# Interface substitutions in a minibinder against a DUF5655 protein

The target is a DUF5655 domain-containing protein from Cellulomonas.

Target sequence: MTIRTGEGKGLARVIVASDRRARPDPGRVAERARRRTIVRMADDAPRTWTVDDHLRDADPAHVELWHRVVALVEACGPVTVLAHQTTVTFAGERRGFAGARPTRHGVDGFLDLQRPLGPDRRIRRVSPYTKRLFVHQFRVTSADDLDDAFEGWVREAYAVGAGAHLR

Starting binder sequence: MKPKLVAIIEQYEHGNLMYAPIFKKDGKYYVAIMDEDEYAENPISFEKALTLEKIKKLPFLYSLVKVVIKFLEEQ

Computed backbone of the complex, before any changes:
């Protein structure tokens, strides 16, 4: 079965486990129903998006704030910056861990953390995500929002990018 | 009732290769979301599986959410 995201920038593969049958024969466990549908949802344009696509029409003050956020991320260590249709993300050695883009409000983004943060006006939503991670949607509106606590959260997220949640 | 595996969605998402096994339990659908390393540890895991309502609360930026919803609508 082919599933198209339409707007997704990734490949999707669906492995369907069909179990509807009369009694299964011995030895069929790994080949159930003879059908494994592997679907690659090609990213229509995985490299047509750039960081400049997110910056060029944004408020210059919010672009500057965005650069400050990026500086905090890069201060943690090596990072790969990836531009998508929807946002810019940051990946460490093992996985992506954060994203950020300028908006009319300031800089909106997310951090993947191993714990839910307590209430903070910069954190708009905390959601369970993977079995070990919580995604935190943030909004910062000025350089004052980028304090030691925010830096600490970025360092926690960077550690996830290096695989800290796997211990 | 034991959860029953319906499908596993593999989706590249913001620099991550993500896996989402979808389960049916007691007439409801649940989705466990895992990165590649978590999946390698236990690929058919119901642990911390999310309801569709919780999946819909994940950031709109996550194309995995769109794929999961679309898959379930086609069932």
């Amino acid at each position: 079965m082919t599933i198209r995201t339409g707007e997704g920038k990734g490949l999707a593969r669906v492995i369907v486990a069909s179990d509807r049958r009369a009694r299964p024969d011995p030895g069929r466990v790994a080949e159930r129903a003879r059908r494994r549908t592997i679907v690659r949802m090609a990213d229509d344009a995985p490299r047509t998006w750039t960081v400049d696509d997110h910056l060029r029409d944004a408020d210059p003050a919010h672009v500057e704030l965005w650069h400050r956020v990026v500086a905090l991320v890069e201060a943690c260590g090596p990072v790969t910056v990836l531009a998508h249709q929807t946002t810019v993300t940051f990946a460490g050695e093992r996985r992506g861990f954060a994203g950020a883009r300028p908006t009319r409000h300031g800089v909106d983004g997310f951090l993947d953390l191993q714990r839910p943060l307590g209430p903070d006006r910069r954190i708009r939503r905390v959601s369970p995500y993977t079995k070990r991670l919580f995604v935190h949607q943030f909004r910062v509106t000025s350089a004052d929002d980028l304090d030691d606590a925010f830096e600490g959260w970025v360092r926690e997220a960077y550690a996830v990018g290096a695989g800290a949640h796997l211990r | 009732m034991k959860p029953k595996l319906v499908a596993i969605i593999e989706q590249y998402e913001h620099g991550n290769l993500m896996y989402a096994p979808i389960f049916k339990k007691d007439g409801k659908y649940y989705v466990a979301i895992m990165d590649e390393d978590e999946y390698a540890e236990n690929p058919i895991s119901f642990e911390k599986a999310l309801t569709l309502e919780k999946i819909k609360k994940l950031p709109f930026l996550y194309s995995l959410v769109k794929v999961v919803i679309k898959f379930l609508e086609e069932q």

All structures and binding outcomes here are predictions drawn from modelled interfaces, not measurements.

1. Computationally, the binder carrying Y12→V, F60→M and F71→E binds far less favorably than the reference, meaning the best design so far, initially the starting binder. Only F71 has steady contacts beforehand, resting on target M1, I3 and V14 from helix 3. A carboxylate probably suits that nonpolar patch poorly, although the variant cannot be placed reliably.

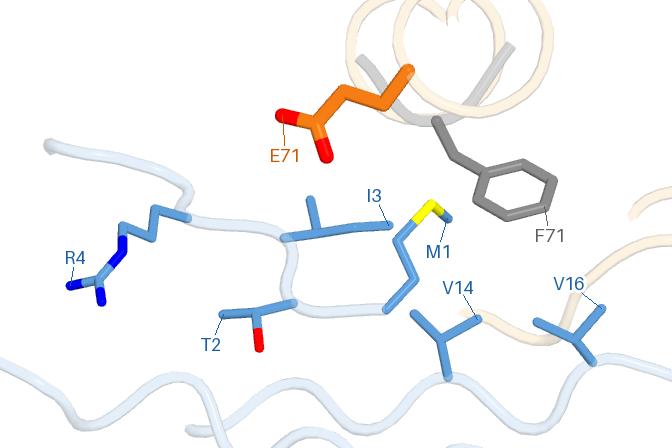
F71→E overlaid on the reference pose near target M1, I3 and V14, with the old side chain gray, the new orange and target residues blue. These views use one predicted model apiece and draw its polar contacts as dashes; some don't hold up in repeat predictions, and the text doesn't count them.

2. Variant L50→Y, F60→M, V67→E has much lower predicted affinity than the reference. Loop residue 50 still meets target P128, but E67 in helix 3 loses target I3 and T5, retaining only A12 as the binder shifts. Charge on this largely hydrophobic surface is again a plausible cause.

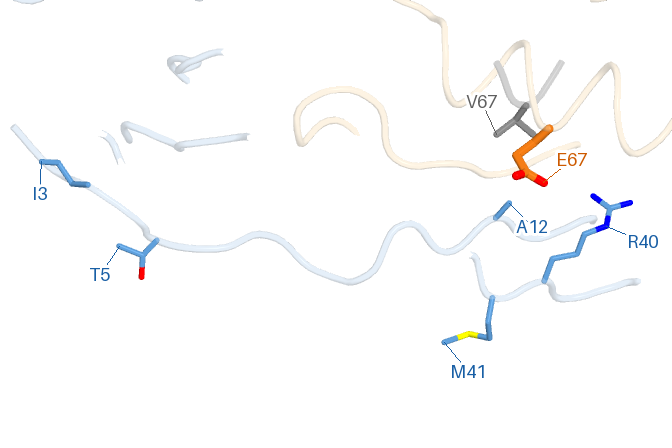
V67→E near target I3, T5 and A12.

3. Within the binder, L5→A, Q11→N, Y62→H and Q75→M sharply decrease predicted affinity. In the reference, strand 1 residues L5 and Q11 contact target A17 and A12, while Y62 hydrogen-bonds to target D112 and leans on Y129. Shorter side chains may not reach these partners, but no dependable structure emerges.

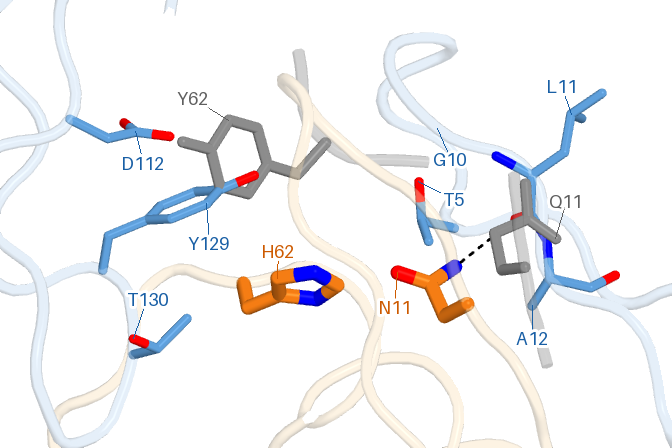
Q11→N and Y62→H with target A12, D112 and Y129.

4. In the K4→R, I33→D, D37→K, P59→T variant, modelled recognition is far poorer than in the reference, and placement is uncertain. I33 in strand 3 originally lies against target Y129 and T130, and D37 in helix 1 pairs with target R94. Aspartate could bury a charge at the first site, while lysine could introduce repulsion at the second.

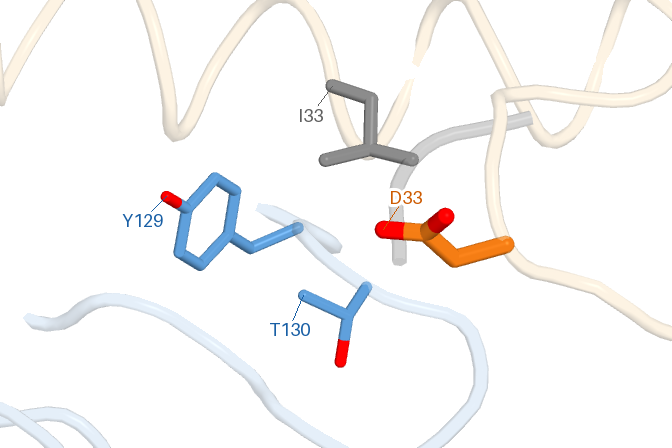
I33→D overlaid on the reference pose beside target Y129 and T130.

5. Binding after I8→V, Q11→Y, L58→N and V67→A is predicted to be much worse than the reference's, with no trustworthy pose. I8 bonds to target I15 through its backbone, which valine could preserve. Losing nonpolar bulk from L58 against target Y129, or V67 against target I3, T5 and A12, may matter more.

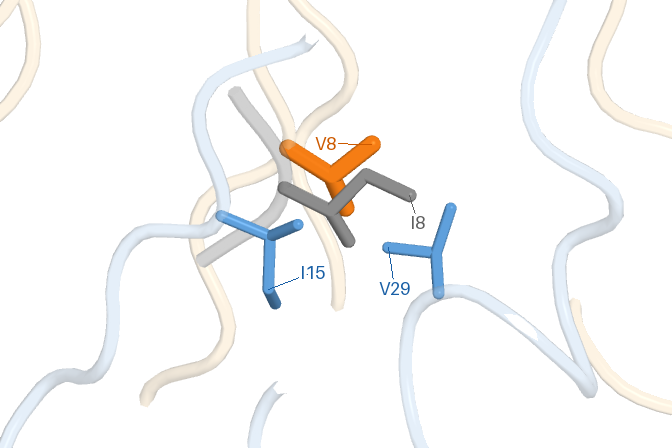
I8→V with target I15 and V29.

6. Computationally, the binder carrying L5→I, E38→D and F71→I compares very unfavorably with the reference. E38 in helix 1 originally hydrogen-bonds to target T130 and contacts K131 and H165. The variant's geometry is unresolved, but these substitutions conserve charge and hydrophobicity, suggesting that reach and shape also count.

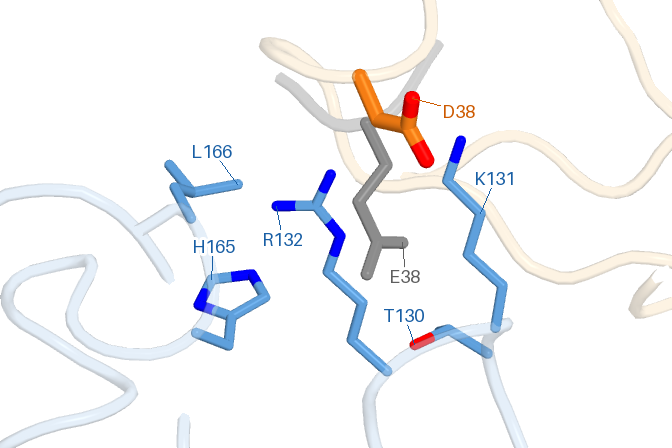
E38→D overlaid on the reference pose near target T130, K131 and H165.

7. Variant E13→H, I44→Y, E47→D has much higher predicted affinity and becomes the reference. Where E13 in strand 1 only grazes target Y129, histidine rests against it and forms a hydrogen bond. Loop residue 44, previously without a steady partner, hydrogen-bonds to target R36, while D47 remains marginal to target K131. Either new interaction could contribute.

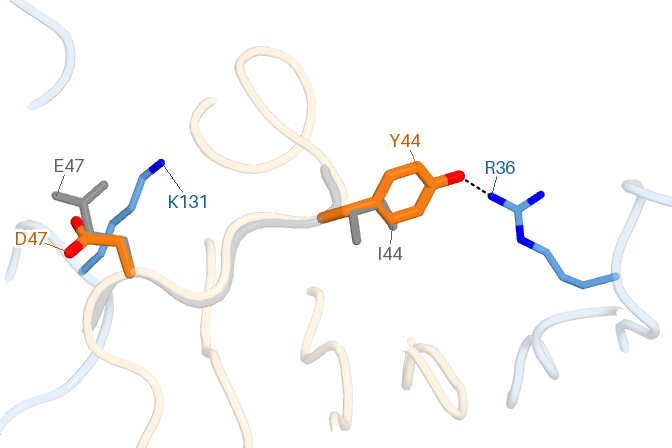
I44→Y and E47→D with target R36 and K131.

8. Within this binder, K4→T, H14→N and M34→S greatly decrease expected affinity. Loop residue H14 contacts target T89 and F110 in the reference, whereas K4 and M34 hardly engage the target. Without a credible model of the complex, the loss cannot be assigned to any one substitution.

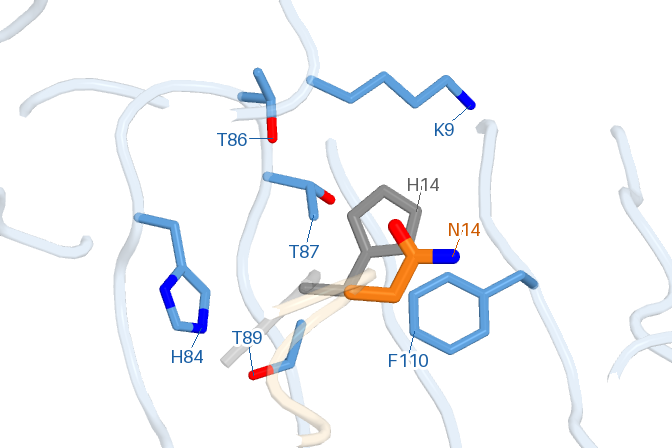
H14→N near target H84, T89 and F110.

9. In the M34→L, D37→S, L61→M variant, predicted recognition falls far below the reference's, and no arrangement is convincing. Serine cannot reproduce the salt bridge from D37 to target R94 and offers less surface to L166. This echoes round 4, although replacing L61 against target Y129 may also contribute.

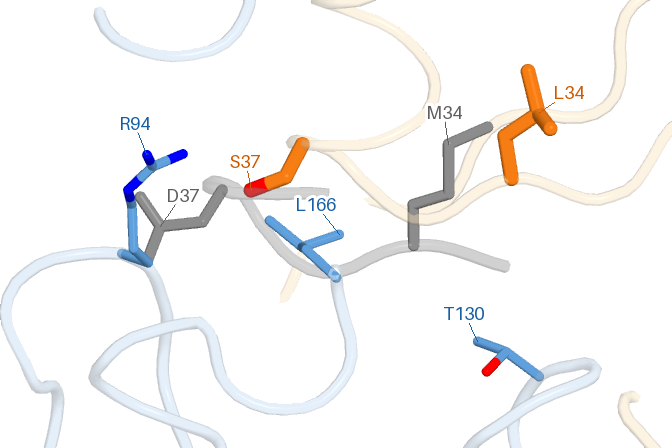
D37→S and M34→L with target R94, T130 and L166.

10. Binding after Q11→Y, H14→N, P21→A and S63→R is predicted to be better than the reference's, and all four are carried forward. Y11 retains target A12, and N14 keeps target T89 but not F110. The binder shifts, bringing L58, F60 and L64 onto target Y129, T5 and I3, respectively, which may outweigh H13 leaving Y129. Q11→Y and H14→N, present in the losses of rounds 5 and 8, are thus tolerated in this combination.

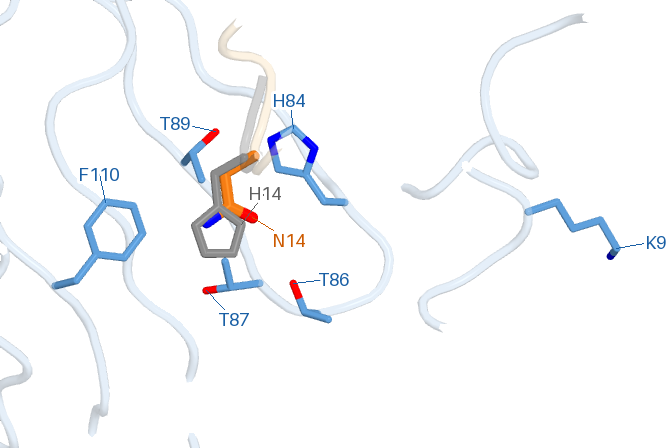
H14→N beside target T87, T89 and F110.

11. Computationally, the binder carrying M18→V, N42→H, Y44→I and Q75→E binds less favorably than the new reference. The shorter V18 in strand 2 scarcely reaches target Y129, and I44 loses the tyrosine's contacts, now with target D25 and P26. Reduced packing at both sites is a reasonable explanation.

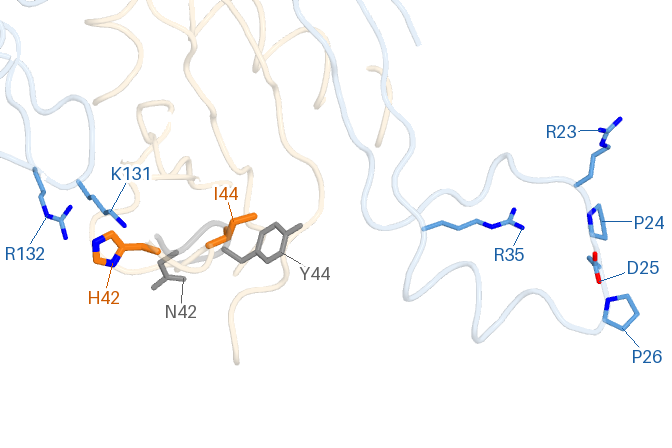
Y44→I and N42→H near target D25, P26 and K131.

12. Variant L5→I, K48→A, L50→K, K57→L has lower predicted affinity than the reference. Loop residues 48 and 50 keep target K131 and P128, and K50 adds a hydrogen bond to the target Y129 backbone. As the pose moves, H13 regains target Y129, while N14 and E38 lose target T89 and K131. These mixed changes do not clearly explain the decline.

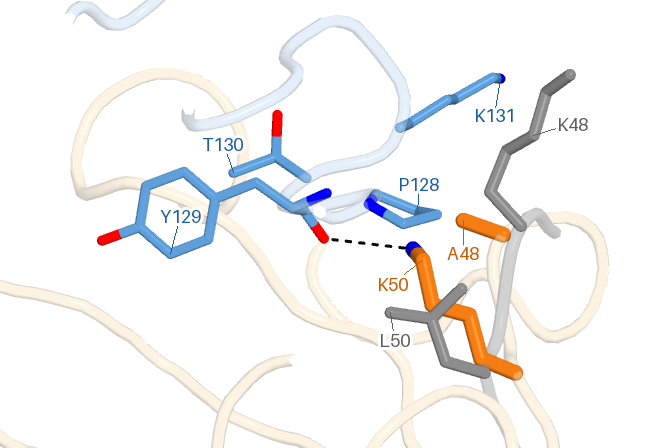
L50→K and K48→A with target P128, Y129 and K131.

13. Within the binder, E41→W, K57→E, L64→N and V67→F strongly decrease computed affinity, leaving its position undetermined. Tryptophan cannot maintain E41's salt bridge with target R132. In helix 3, polar asparagine probably fits poorly where L64 covers target I3, T5 and A12, and F67 may crowd the same patch.

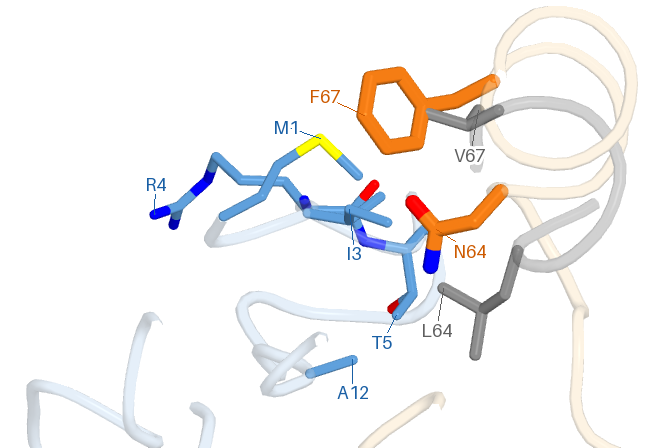
L64→N and V67→F overlaid on the reference pose near target I3, T5 and A12.

14. In the Y12→V, M34→S, V67→E variant, modelled recognition is much poorer than in the reference. Residue 67 leaves target I3 and only brushes R4. The binder moves, separating D37 from target R94 and L166 and breaking E38's hydrogen bond to target T130. With round 2, this suggests that glutamate is unsuitable at 67, though neither round isolates it.

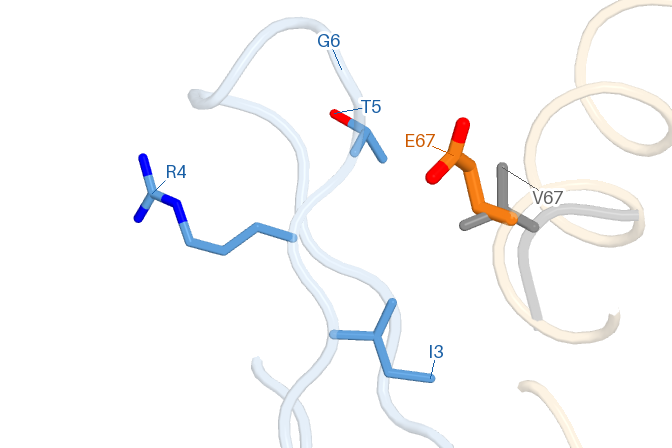
V67→E beside target I3 and R4.

15. Binding after E41→K, Y44→I and Y62→P is expected to be worse than the reference's. Residue 41 in helix 1 exchanges its salt bridge with target R132 for a hydrogen bond to the target L166 backbone, and I44 again loses target D25 and P26. Both changes may be costly, and proline could also strain helix 3.

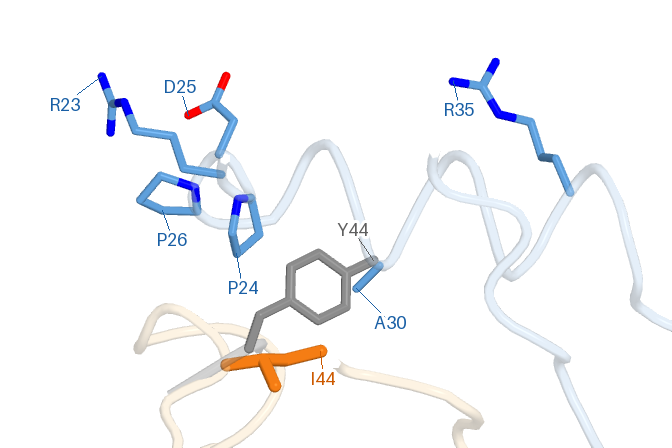
Y44→I near target D25 and P26.

16. Computationally, the binder carrying K4→E, N14→H, T51→S and Q75→E binds less favorably than the reference. The restored histidine contacts target F110 instead of T89, while the other positions have little or no contact before or after. The contacts offer no firm explanation.

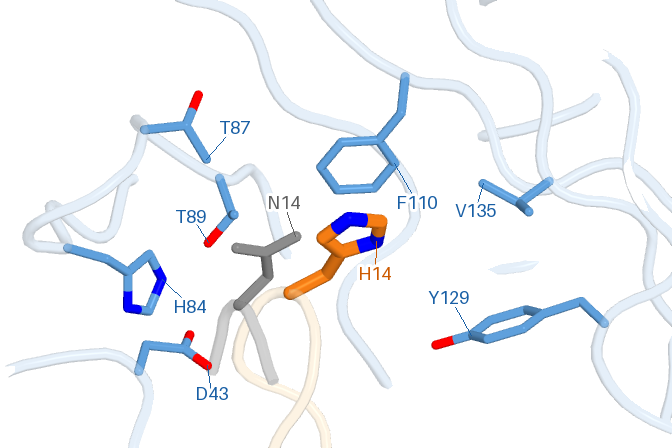
N14→H with target T89 and F110.

The best design comes from round 10 and is predicted to bind far better than the start. It carries Q11→Y, E13→H, H14→N, P21→A, I44→Y, E47→D and S63→R, and its interface is modelled with confidence.

Final binder sequence: MKPKLVAIIEYYHNGNLMYAAIFKKDGKYYVAIMDEDEYAENPYSFDKALTLEKIKKLPFLYRLVKVVIKFLEEQ

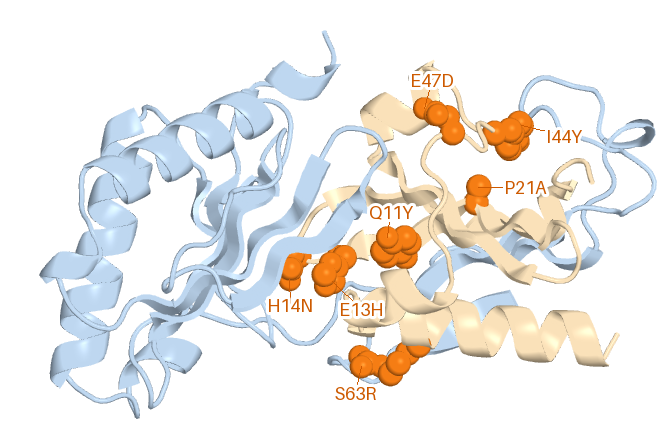
The final complex, with the target pale blue, the binder pale orange and side chains that differ from the start as orange spheres.

The predictions favor a binder whose first strand pairs with the target's, through backbone hydrogen bonds from V6, I8 and E10 to target A17, I15 and R13. They favor nonpolar side chains along helix 3, where L64, V67, V68, F71 and L72 cover target M1, I3, A12, V14 and V16, and at M18, I33 and L58 around target Y129. Acidic D35, D37 and E41 complement target R95, R94 and R132, while E38 has the length to reach target T130. Tyrosine appears preferable to isoleucine at binder position 44, beside target D25 and P26.

They disfavor combinations that put charged or polar residues on the nonpolar faces, reduce side chains around target Y129, or shorten, neutralize or reverse the interface acids of helix 1. Because every round combines substitutions, these preferences for individual positions remain inferences.